Designing a nanobody against the copper chaperone PCu(A)C

The target is PCu(A)C from Pseudoxanthomonas composti: MRGPRSRHGIMMNLREDEAMCVTNLVRLSLLTLVLSACSGAPPSSAGVEVTDAWIRASPSPVLAGYLTLTQHGDRPDRLRAITSPRFGRIEMHQVSHEGGVMRMRALPEGVTLPPGERVRFAPGANHLMLFDAKPAVQAGETVPLTLRFEQAPPRTIQVAVRPAG

The starting binder is a 121-residue nanobody, numbered sequentially along its chain: QVQLQESGGGVVGPGGSLRLACAFSGRTDSPYVMAWFRQTPGEERDFVAAITSTGGLTSYGDFVEGRFTITRDNAKNTVNLQMNFLKPEDTADYYCAAGFDDGDPFTFDYWGQGTQVTVSS

Here is the predicted structure of the unmutated complex.
């Protein structure tokens, strides 16, 4: 047994087409955008891995978001900005607790991604703040976020919205 | 235990003004965000305004249209809502809410009992 696709098994679900992102080949004569192998390995932005990305629903138009970044490359990178068509603005914020006082500050220069380290945006730690949701974002949706790095090319991920609470 | 106490509600004619205040107590750290919501019977709760603890970042519901201003005094642990040019459709119960960074602040885990605003025509 041998179909090239079955051996690949992975084409799991990313279809979309029509999508997008890649290309190939089959009936050459068609240059159809279809045929590229767009559902191959996950995109690599110079070795930056993005995991545990999610947004918490809110009764307000300001939401919190979270993700973890790991730079697997040998050189540091920086996450400089995040954008989405579903939000007017996305900011990165740092939270620290000193002497029992919570301090919160914006990180307009973004965050550095040192080689081999996990950089976490998580409850109780750094946050994404997502402003001016349009249209309102509901639990159960998936929204696109585009991560923009200093070295790596931009990368769009699909992020689940979890219920408040 | 965290408590939120609203004040300043009342009855006013169209075009009038009211100033709501909310004080929180029960913790020594400041809330990450404080907000006002409103609700009329039988309707969904509407977001009115929010303000974060640092930077003074504010957000307003679309229906506010520049008529309301949220301010925060961290030294007094209070948030205020100045409401100008009030309209009959602003009649509602107004609730103060707070979120802290040790949970998810924008789920607003703490709520006051509400204060009634009535704009009579």
């Amino acid at each position: 047994m041998r179909g090239p696709r079955s051996r690949h098994g992975i084409m799991m679900n990313l279809r979309e087409d029509e999508a997008m992102c890649v290309t190939n080949l089959v009936r050459l004569s068609l240059l159809t955008l279809v045929l590229s192998a767009c559902s191959g390995a996950p995109p690599s932005s110079a070795g930056v891995e993005v995991t545990d990305a999610w947004i918490r629903a809110s009764p307000s138009p300001v939401l919190a978001g979270y993700l973890t970044l790991t730079q697997h490359g040998d050189r540091p990178d920086r996450l400089r900005a995040i954008t989405s068509p579903r939000f007017g603005r996305i900011e990165m914020h740092q939270v620290s607790h000193e002497g029992g006082v919570m301090r919160m500050r914006a990180l307009p220069e973004g965050v550095t991604l040192p080689p081999g380290e996990r950089v976490r945006f998580a409850p109780g730690a750094n946050h994404l703040m997502l402003f001016d949701a349009k249209p309102a974002v509901q639990a159960g949706e998936t929204v696109p976020l585009t991560l923009r790095f200093e070295q790596a090319p931009p990368r769009t991920i699909q992020v689940a919205v979890r219920p408040a609470g | 235990q965290v408590q939120l106490q609203e004040s300043g509600g009342g009855v006013v004619g169209p075009g009038g003004s009211l100033r709501l205040a909310c004080a929180f107590s029960g913790r020594t750290d400041s809330p990450y965000v404080m907000a006002w919501f409103r609700q009329t019977p039988g309707e969904e709760r509407d977001f009115v305004a929010a303000i974060t603890s640092t930077g003074g970042l504010t957000s307003y519901g679309d229906f506010v249209e520049g008529r309301f201003t949220i301010t925060r005094d961290n030294a007094k642990n209070t948030v205020n809502l100045q409401m100008n040019f009030l309209k009959p459709e602003d009649t509602a119960d107004y609730y103060c809410a707070a979120g802290f960074d040790d949970g998810d602040p924008f789920t607003f885990d703490y709520w006051g009992q509400g204060t009634q605003v009535t704009v009579s025509s």

The site spans several target strands and loops. It includes the stretch from Arg56 to Tyr66 and a largely hydrophobic surface bearing Met102, Met104, Met129 and Phe131. The binder approaches mainly with its CDR3 loop, while its framework residues Phe37 and Phe47 rest against the target's Pro59, Ser60 and Pro61. All structures and binding outcomes here are computed, not measured.

Round 1 makes two CDR3 substitutions, Gly103Ser/Phe106Leu, which appear highly detrimental to predicted binding. Gly103 only grazes the target's Pro123, but Phe106 lies against its Val62, Leu63, Ala64 and Met129. The variant cannot be placed reliably on the target, and the starting design stays.

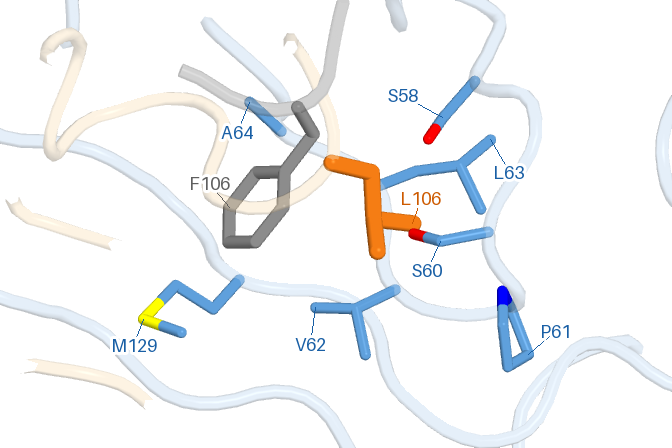
Phe106Leu laid onto the earlier pose near the target's Val62, Leu63, Ala64 and Met129, with the old side chain gray, the new one orange and target residues blue. Dashes in these pictures mark polar contacts in a single prediction; the text counts only contacts that most of the models share.

For round 2, Ser59Phe/Phe108Thr, predicted binding is down. Ser59 in CDR2 brushes the target's Pro61 and Val62, while Phe108 in CDR3 covers its Pro59 and Ser60. No dependable pose emerges. Losing a ring that suits proline could be responsible, as could the added bulk in CDR2.

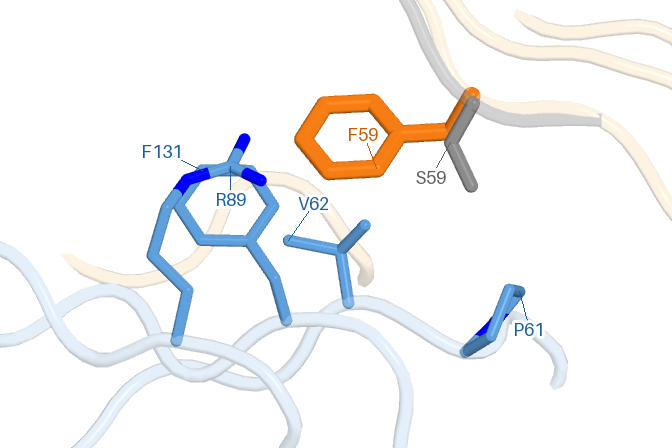
Ser59Phe laid onto the earlier pose near the target's Pro61, Val62, Arg89 and Phe131.

In round 3, the computed effect of Thr54Gln/Phe108Gln is very unfavorable, and again the pose is uncertain. Thr54 in CDR2 has just a glancing contact with the target's Met104. Both pairs that make the binder's Phe108 polar lose, which suggests its ring matters, though neither isolates it.

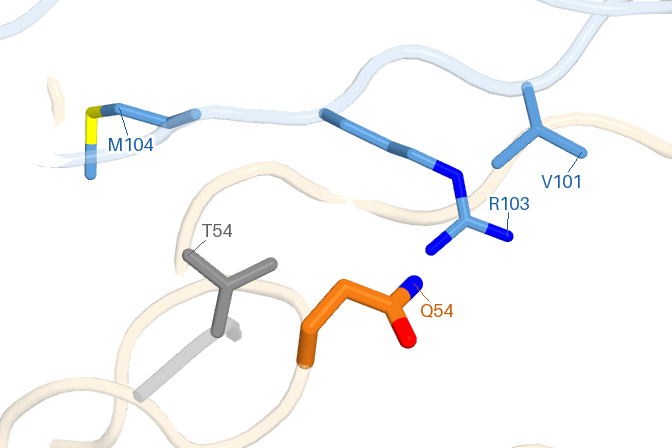
Thr54Gln beside the target's Val101, Arg103 and Met104.

Round 4 tries Phe106Leu alone, and it sharply reduces predicted binding. Phe106 has a backbone hydrogen bond to the target's Ser58 as well as its hydrophobic contacts, whereas the leucine variant finds no convincing pose. This substitution could account for round 1 by itself.

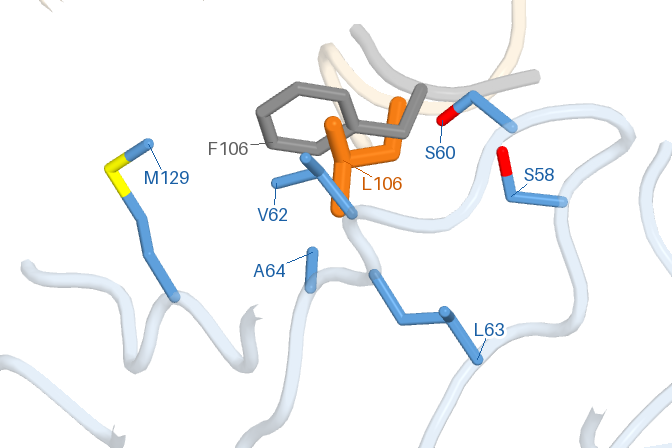
Phe106Leu laid onto the earlier pose near the target's Ser58, Val62 and Met129.

Carrying Asp101Ala in round 5, the nanobody is predicted to be a stronger binder. This CDR3 aspartate touches the target's Met102 and hydrogen-bonds to its His127; alanine gives up both and meets its Met104. The binder's Phe106 also loses contact with the target's Leu63. Burying a charge among methionines may cost more than the hydrogen bond repays. This becomes the best design so far.

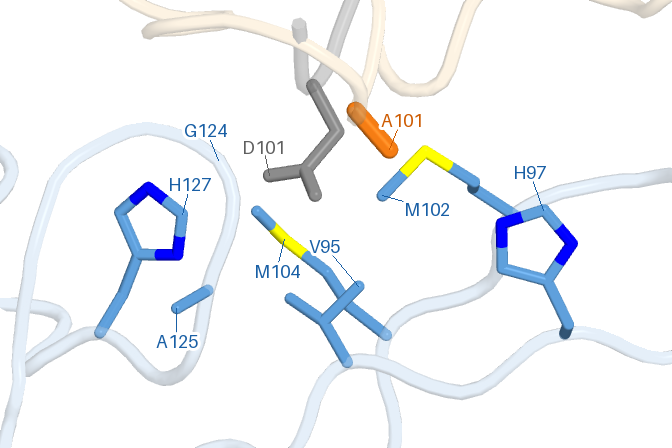
Asp101Ala among the target's Met102, Met104 and His127.

In round 6, Tyr32Ile/Asp102Leu performs far worse in the prediction than the best design so far. Tyr32 in CDR1 leans on the target's Met104 and Met129, and Asp102 in CDR3 skims its Met102 and Gly124. Greasier side chains might seem to suit methionines, but the variant has no reliable pose, and either change could be at fault.

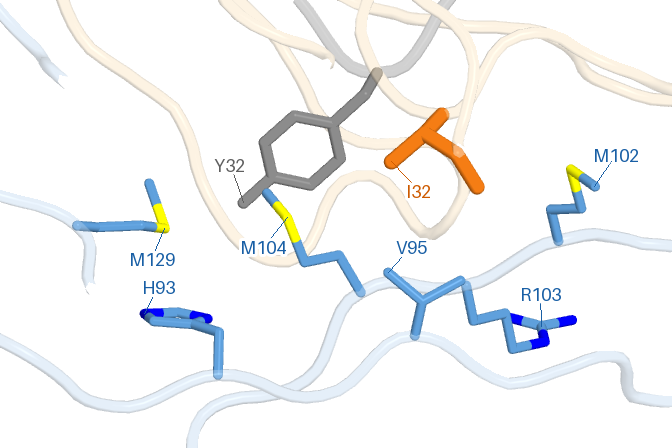
Tyr32Ile near the target's His93, Met104 and Met129.

Round 7 returns to Phe106Leu, now alongside Ala101, and it appears detrimental to modelled binding. Leucine keeps the bond to the target's Ser58 and adds its Leu63 and Ala64 to the existing Val62 and Met129 contacts. Elsewhere in CDR3, Gly103 bonds to the target's Gly124 and Pro105 reaches its His127, while Thr107 leaves its Ala164. These contacts do not explain the decline.

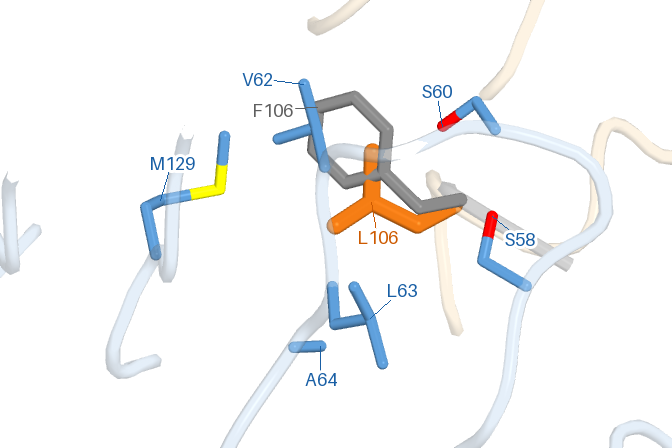
Phe106Leu against the target's Val62, Leu63, Ala64 and Met129.

For round 8, Thr54Met, predicted binding is flat. Like threonine, methionine only brushes the target's Met104, now along with its Arg103, and the binder's Ala101 picks up the target's Met102. The position seems too peripheral to matter much, and threonine stays.

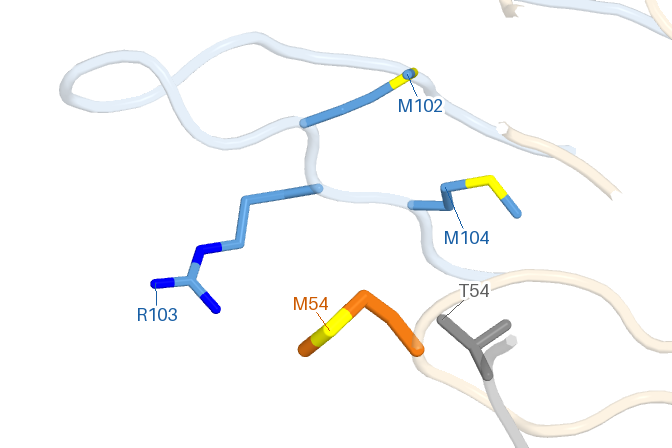
Thr54Met beside the target's Met102, Arg103 and Met104.

In round 9, the computed effect of Asp29Val is strongly unfavorable, with no trustworthy pose. Asp29 in CDR1 hardly reaches the target's Val101, so lost contacts offer little explanation. A branched hydrophobic residue may disturb the loop's shape or its exposure to water.

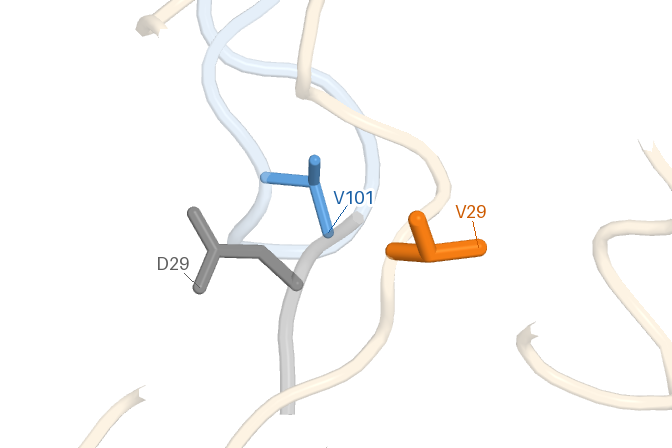
Asp29Val laid onto the earlier pose near the target's Val101.

Round 10's Pro105Val greatly reduces predicted binding. The proline sits against the target's Met104, and the valine variant cannot be placed with confidence. Proline restricts the backbone, so it may hold CDR3 in a shape that fits the site.

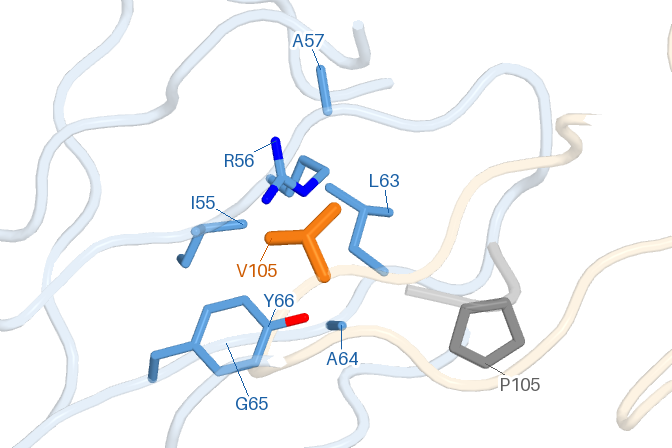
Pro105Val laid onto the earlier pose near the target's Arg56, Ala64 and Tyr66.

With Gly103Arg/Phe106Thr in round 11, the nanobody is expected to bind more strongly. Arg103 keeps glycine's backbone bond to the target's His127. Thr106 retains the target's Ser58 and Val62, trades Met129 for Leu63, and adds a hydrogen bond to the backbone of Ala64. The binder's Tyr32, Thr52 and Leu57 also gain contacts with the target's His93, Phe131 and Arg89, respectively. A small hydroxyl side chain plausibly suits that strand backbone, but the substitutions share the credit. Both are carried forward.

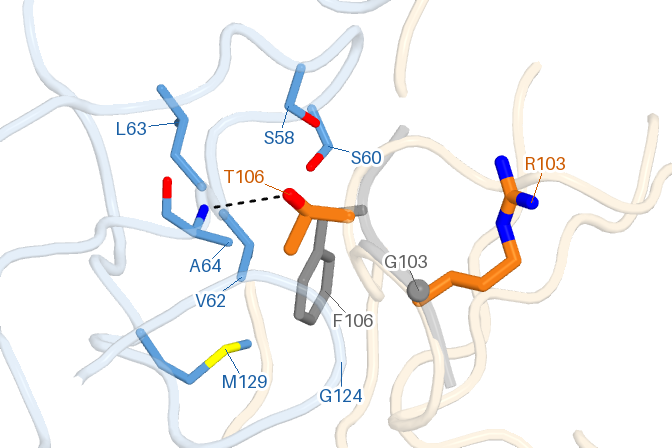
Gly103Arg/Phe106Thr near the target's Ser58, Val62, Ala64 and Gly124.

In round 12, Asp29Ser/Thr54Met performs on par with the best design so far in the prediction, and is not kept. Ser29 skims the target's Val101 and Met102 as aspartate does. Met54 settles against the target's Met104, while the binder's Leu57 leaves the target's Arg89. Set beside round 9, this suggests that position 29 needs polarity more than charge.

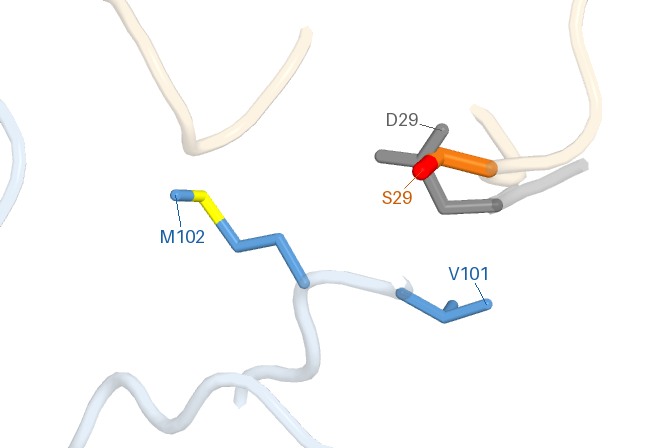
Asp29Ser beside the target's Val101 and Met102.

Round 13's Thr106Leu appears highly detrimental to predicted binding. Leucine touches the target's Ala64 and Met129 but cannot make threonine's hydrogen bond to Ala64. Its CDR3 neighbors Pro105, Thr107 and Phe108 lose the target's Met129, Ala164 and Pro59, respectively, suggesting that the loop sits less snugly.

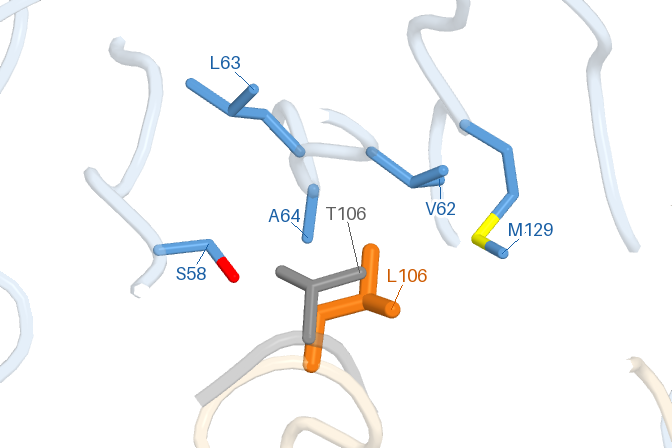
Thr106Leu against the target's Ser58, Ala64 and Met129.

For round 14, Thr54Met/Leu57Ser, predicted binding is up. Leu57 in CDR2 rests on the target's Arg89 and Phe131; serine keeps Phe131 and hydrogen-bonds to Glu91. The binder's Thr58 gains a backbone bond to the target's Arg89, and Met54 only grazes its Met104. Given methionine's earlier neutrality, serine's fit with this charged patch is the likelier cause, though it is not tested alone. Both join the best design so far.

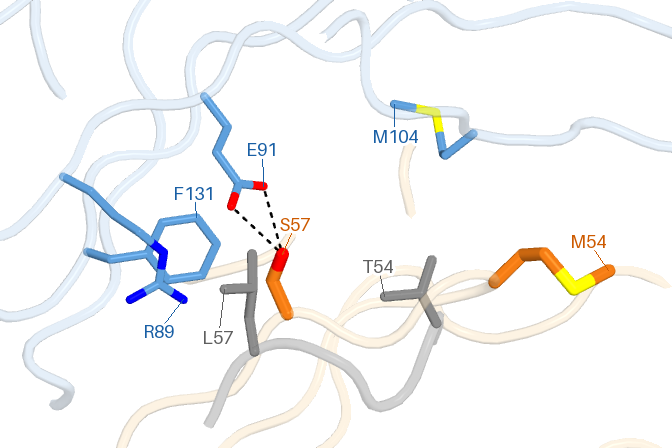
Thr54Met/Leu57Ser near the target's Arg89, Glu91, Met104 and Phe131.

Round 15 retries Thr106Leu on this design, and the computed effect is unfavorable. Leucine again swaps the hydrogen bond to the target's Ala64 for packing against Ala64 and Met129, this time with no losses elsewhere. That supports a role for the hydroxyl, although leucine also trails phenylalanine here, so shape probably matters too.

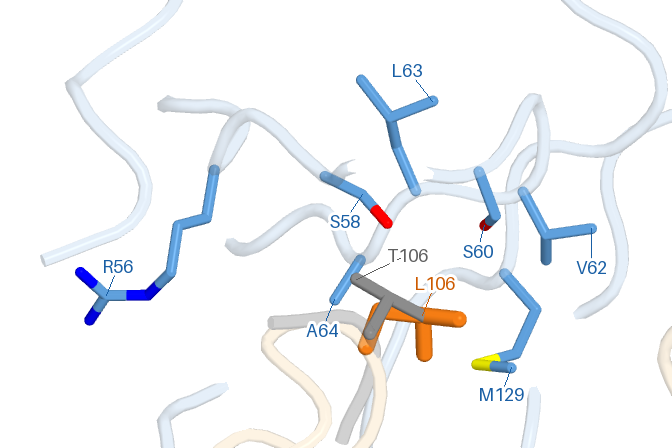
Thr106Leu among the target's Val62, Leu63, Ala64 and Met129.

In round 16, Val33Gln/Thr58Pro sharply reduces predicted binding. In CDR1, position 33 exchanges a faint contact with the target's Met129 for one with its Val62. Pro58 loses threonine's backbone bond to the target's Arg89, and the pose shifts. The binder's Ser57 lets go of the target's Glu91 and Phe131, and its Thr107 leaves the target's Arg56. Proline may distort CDR2, but glutamine could contribute.

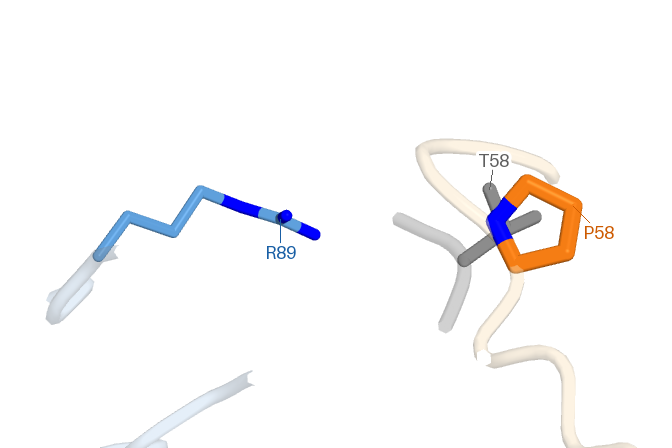
Thr58Pro beside the target's Arg89.

Carrying Ala101Phe/Pro105Met in round 17, the nanobody is predicted to be a weaker binder. Phe101 spreads onto the target's Val95, Ala125 and His127 but loses alanine's backbone bond to Gly124. Met105 keeps the target's His127 and drops its Ala64. The binder's Tyr32 and Met54 pick up contacts, yet its Asp104 and Thr106 lose their hydrogen bonds to the target's Tyr66 and Ala64. Extra bulk seems a poor trade for those bonds.

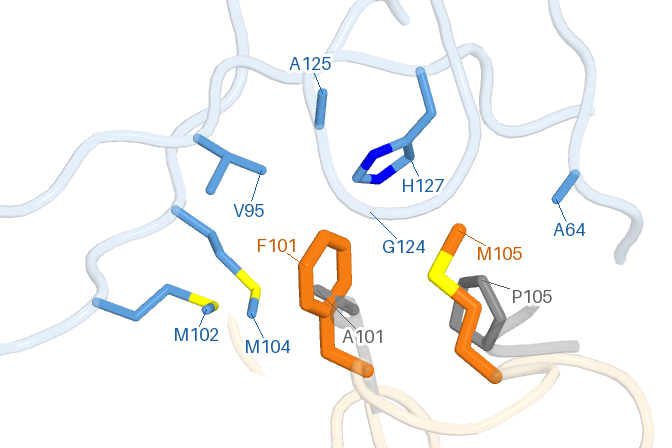
Ala101Phe/Pro105Met near the target's Ala64, Val95, Gly124 and His127.

In round 18, Tyr32Gln performs better in the prediction than the best design so far, and is kept. Tyrosine hydrogen-bonds to the target's His93 and lies across Met104 and Met129. Glutamine retains Met104 and bonds to the backbone of Met102 instead. The binder's Met54 now rests on the target's Met104 and Arg105. These gains apparently outweigh the binder's Arg103 nearing the like-charged target Arg56, and its Ala101 and Phe108 losing the target's Met104 and Ser60.

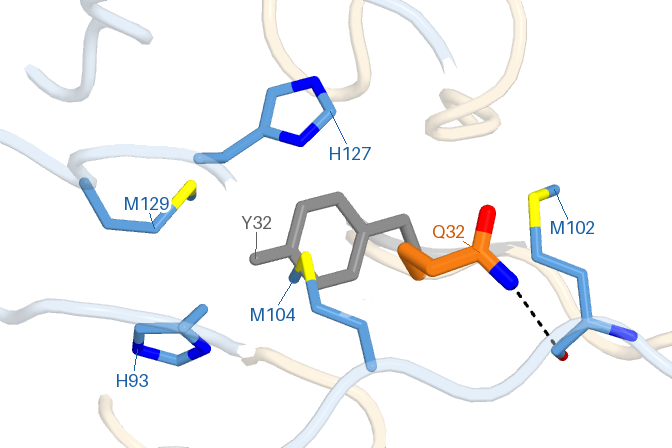
Tyr32Gln among the target's His93, Met102, Met104 and Met129.

The best design overall carries Tyr32Gln/Thr54Met/Leu57Ser/Asp101Ala/Gly103Arg/Phe106Thr. It has a confidently modelled interface and is predicted to bind far better than the start.

Its sequence is: QVQLQESGGGVVGPGGSLRLACAFSGRTDSPQVMAWFRQTPGEERDFVAAITSMGGSTSYGDFVEGRFTITRDNAKNTVNLQMNFLKPEDTADYYCAAGFADRDPTTFDYWGQGTQVTVSS

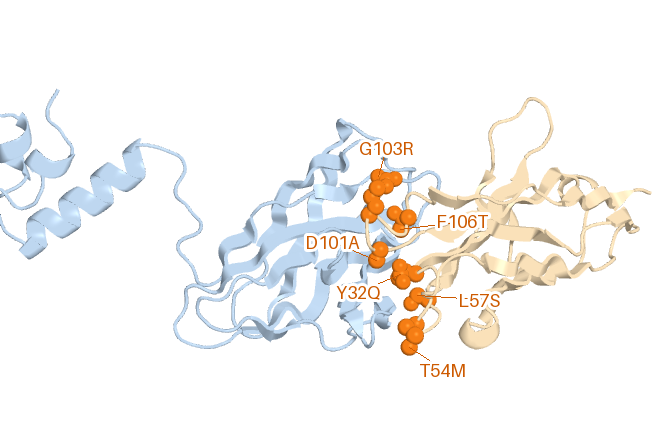
The final complex, with the target pale blue, the binder pale orange and side chains that differ from the start as orange spheres.

For this target, the predictions favor well-placed hydrogen bonds within a hydrophobic contact surface. CDR3 carries much of the interface, with a small uncharged residue at 101, proline at 105 and threonine at 106 to bond with the target's Ser58 and Ala64. The binder's Asp104, never varied, forms a salt bridge with the target's Arg56 and a hydrogen bond to its Tyr66. Aromatic rings at binder positions 37, 47 and 108 cover the target's Pro59 to Pro61 loop.

Outside CDR3, the predictions favor a polar residue at 29, glutamine at 32 to reach the target's Met102 backbone, and serine at 57 with threonine at 58 facing its Glu91 and Arg89. Position 54 accepts threonine or methionine. They argue against leucine at 106, valine at 29 or 105, and aspartate at 101. On the weaker evidence of paired substitutions, they also discourage proline at 58, a bulky residue at 101 and a polar one at 108.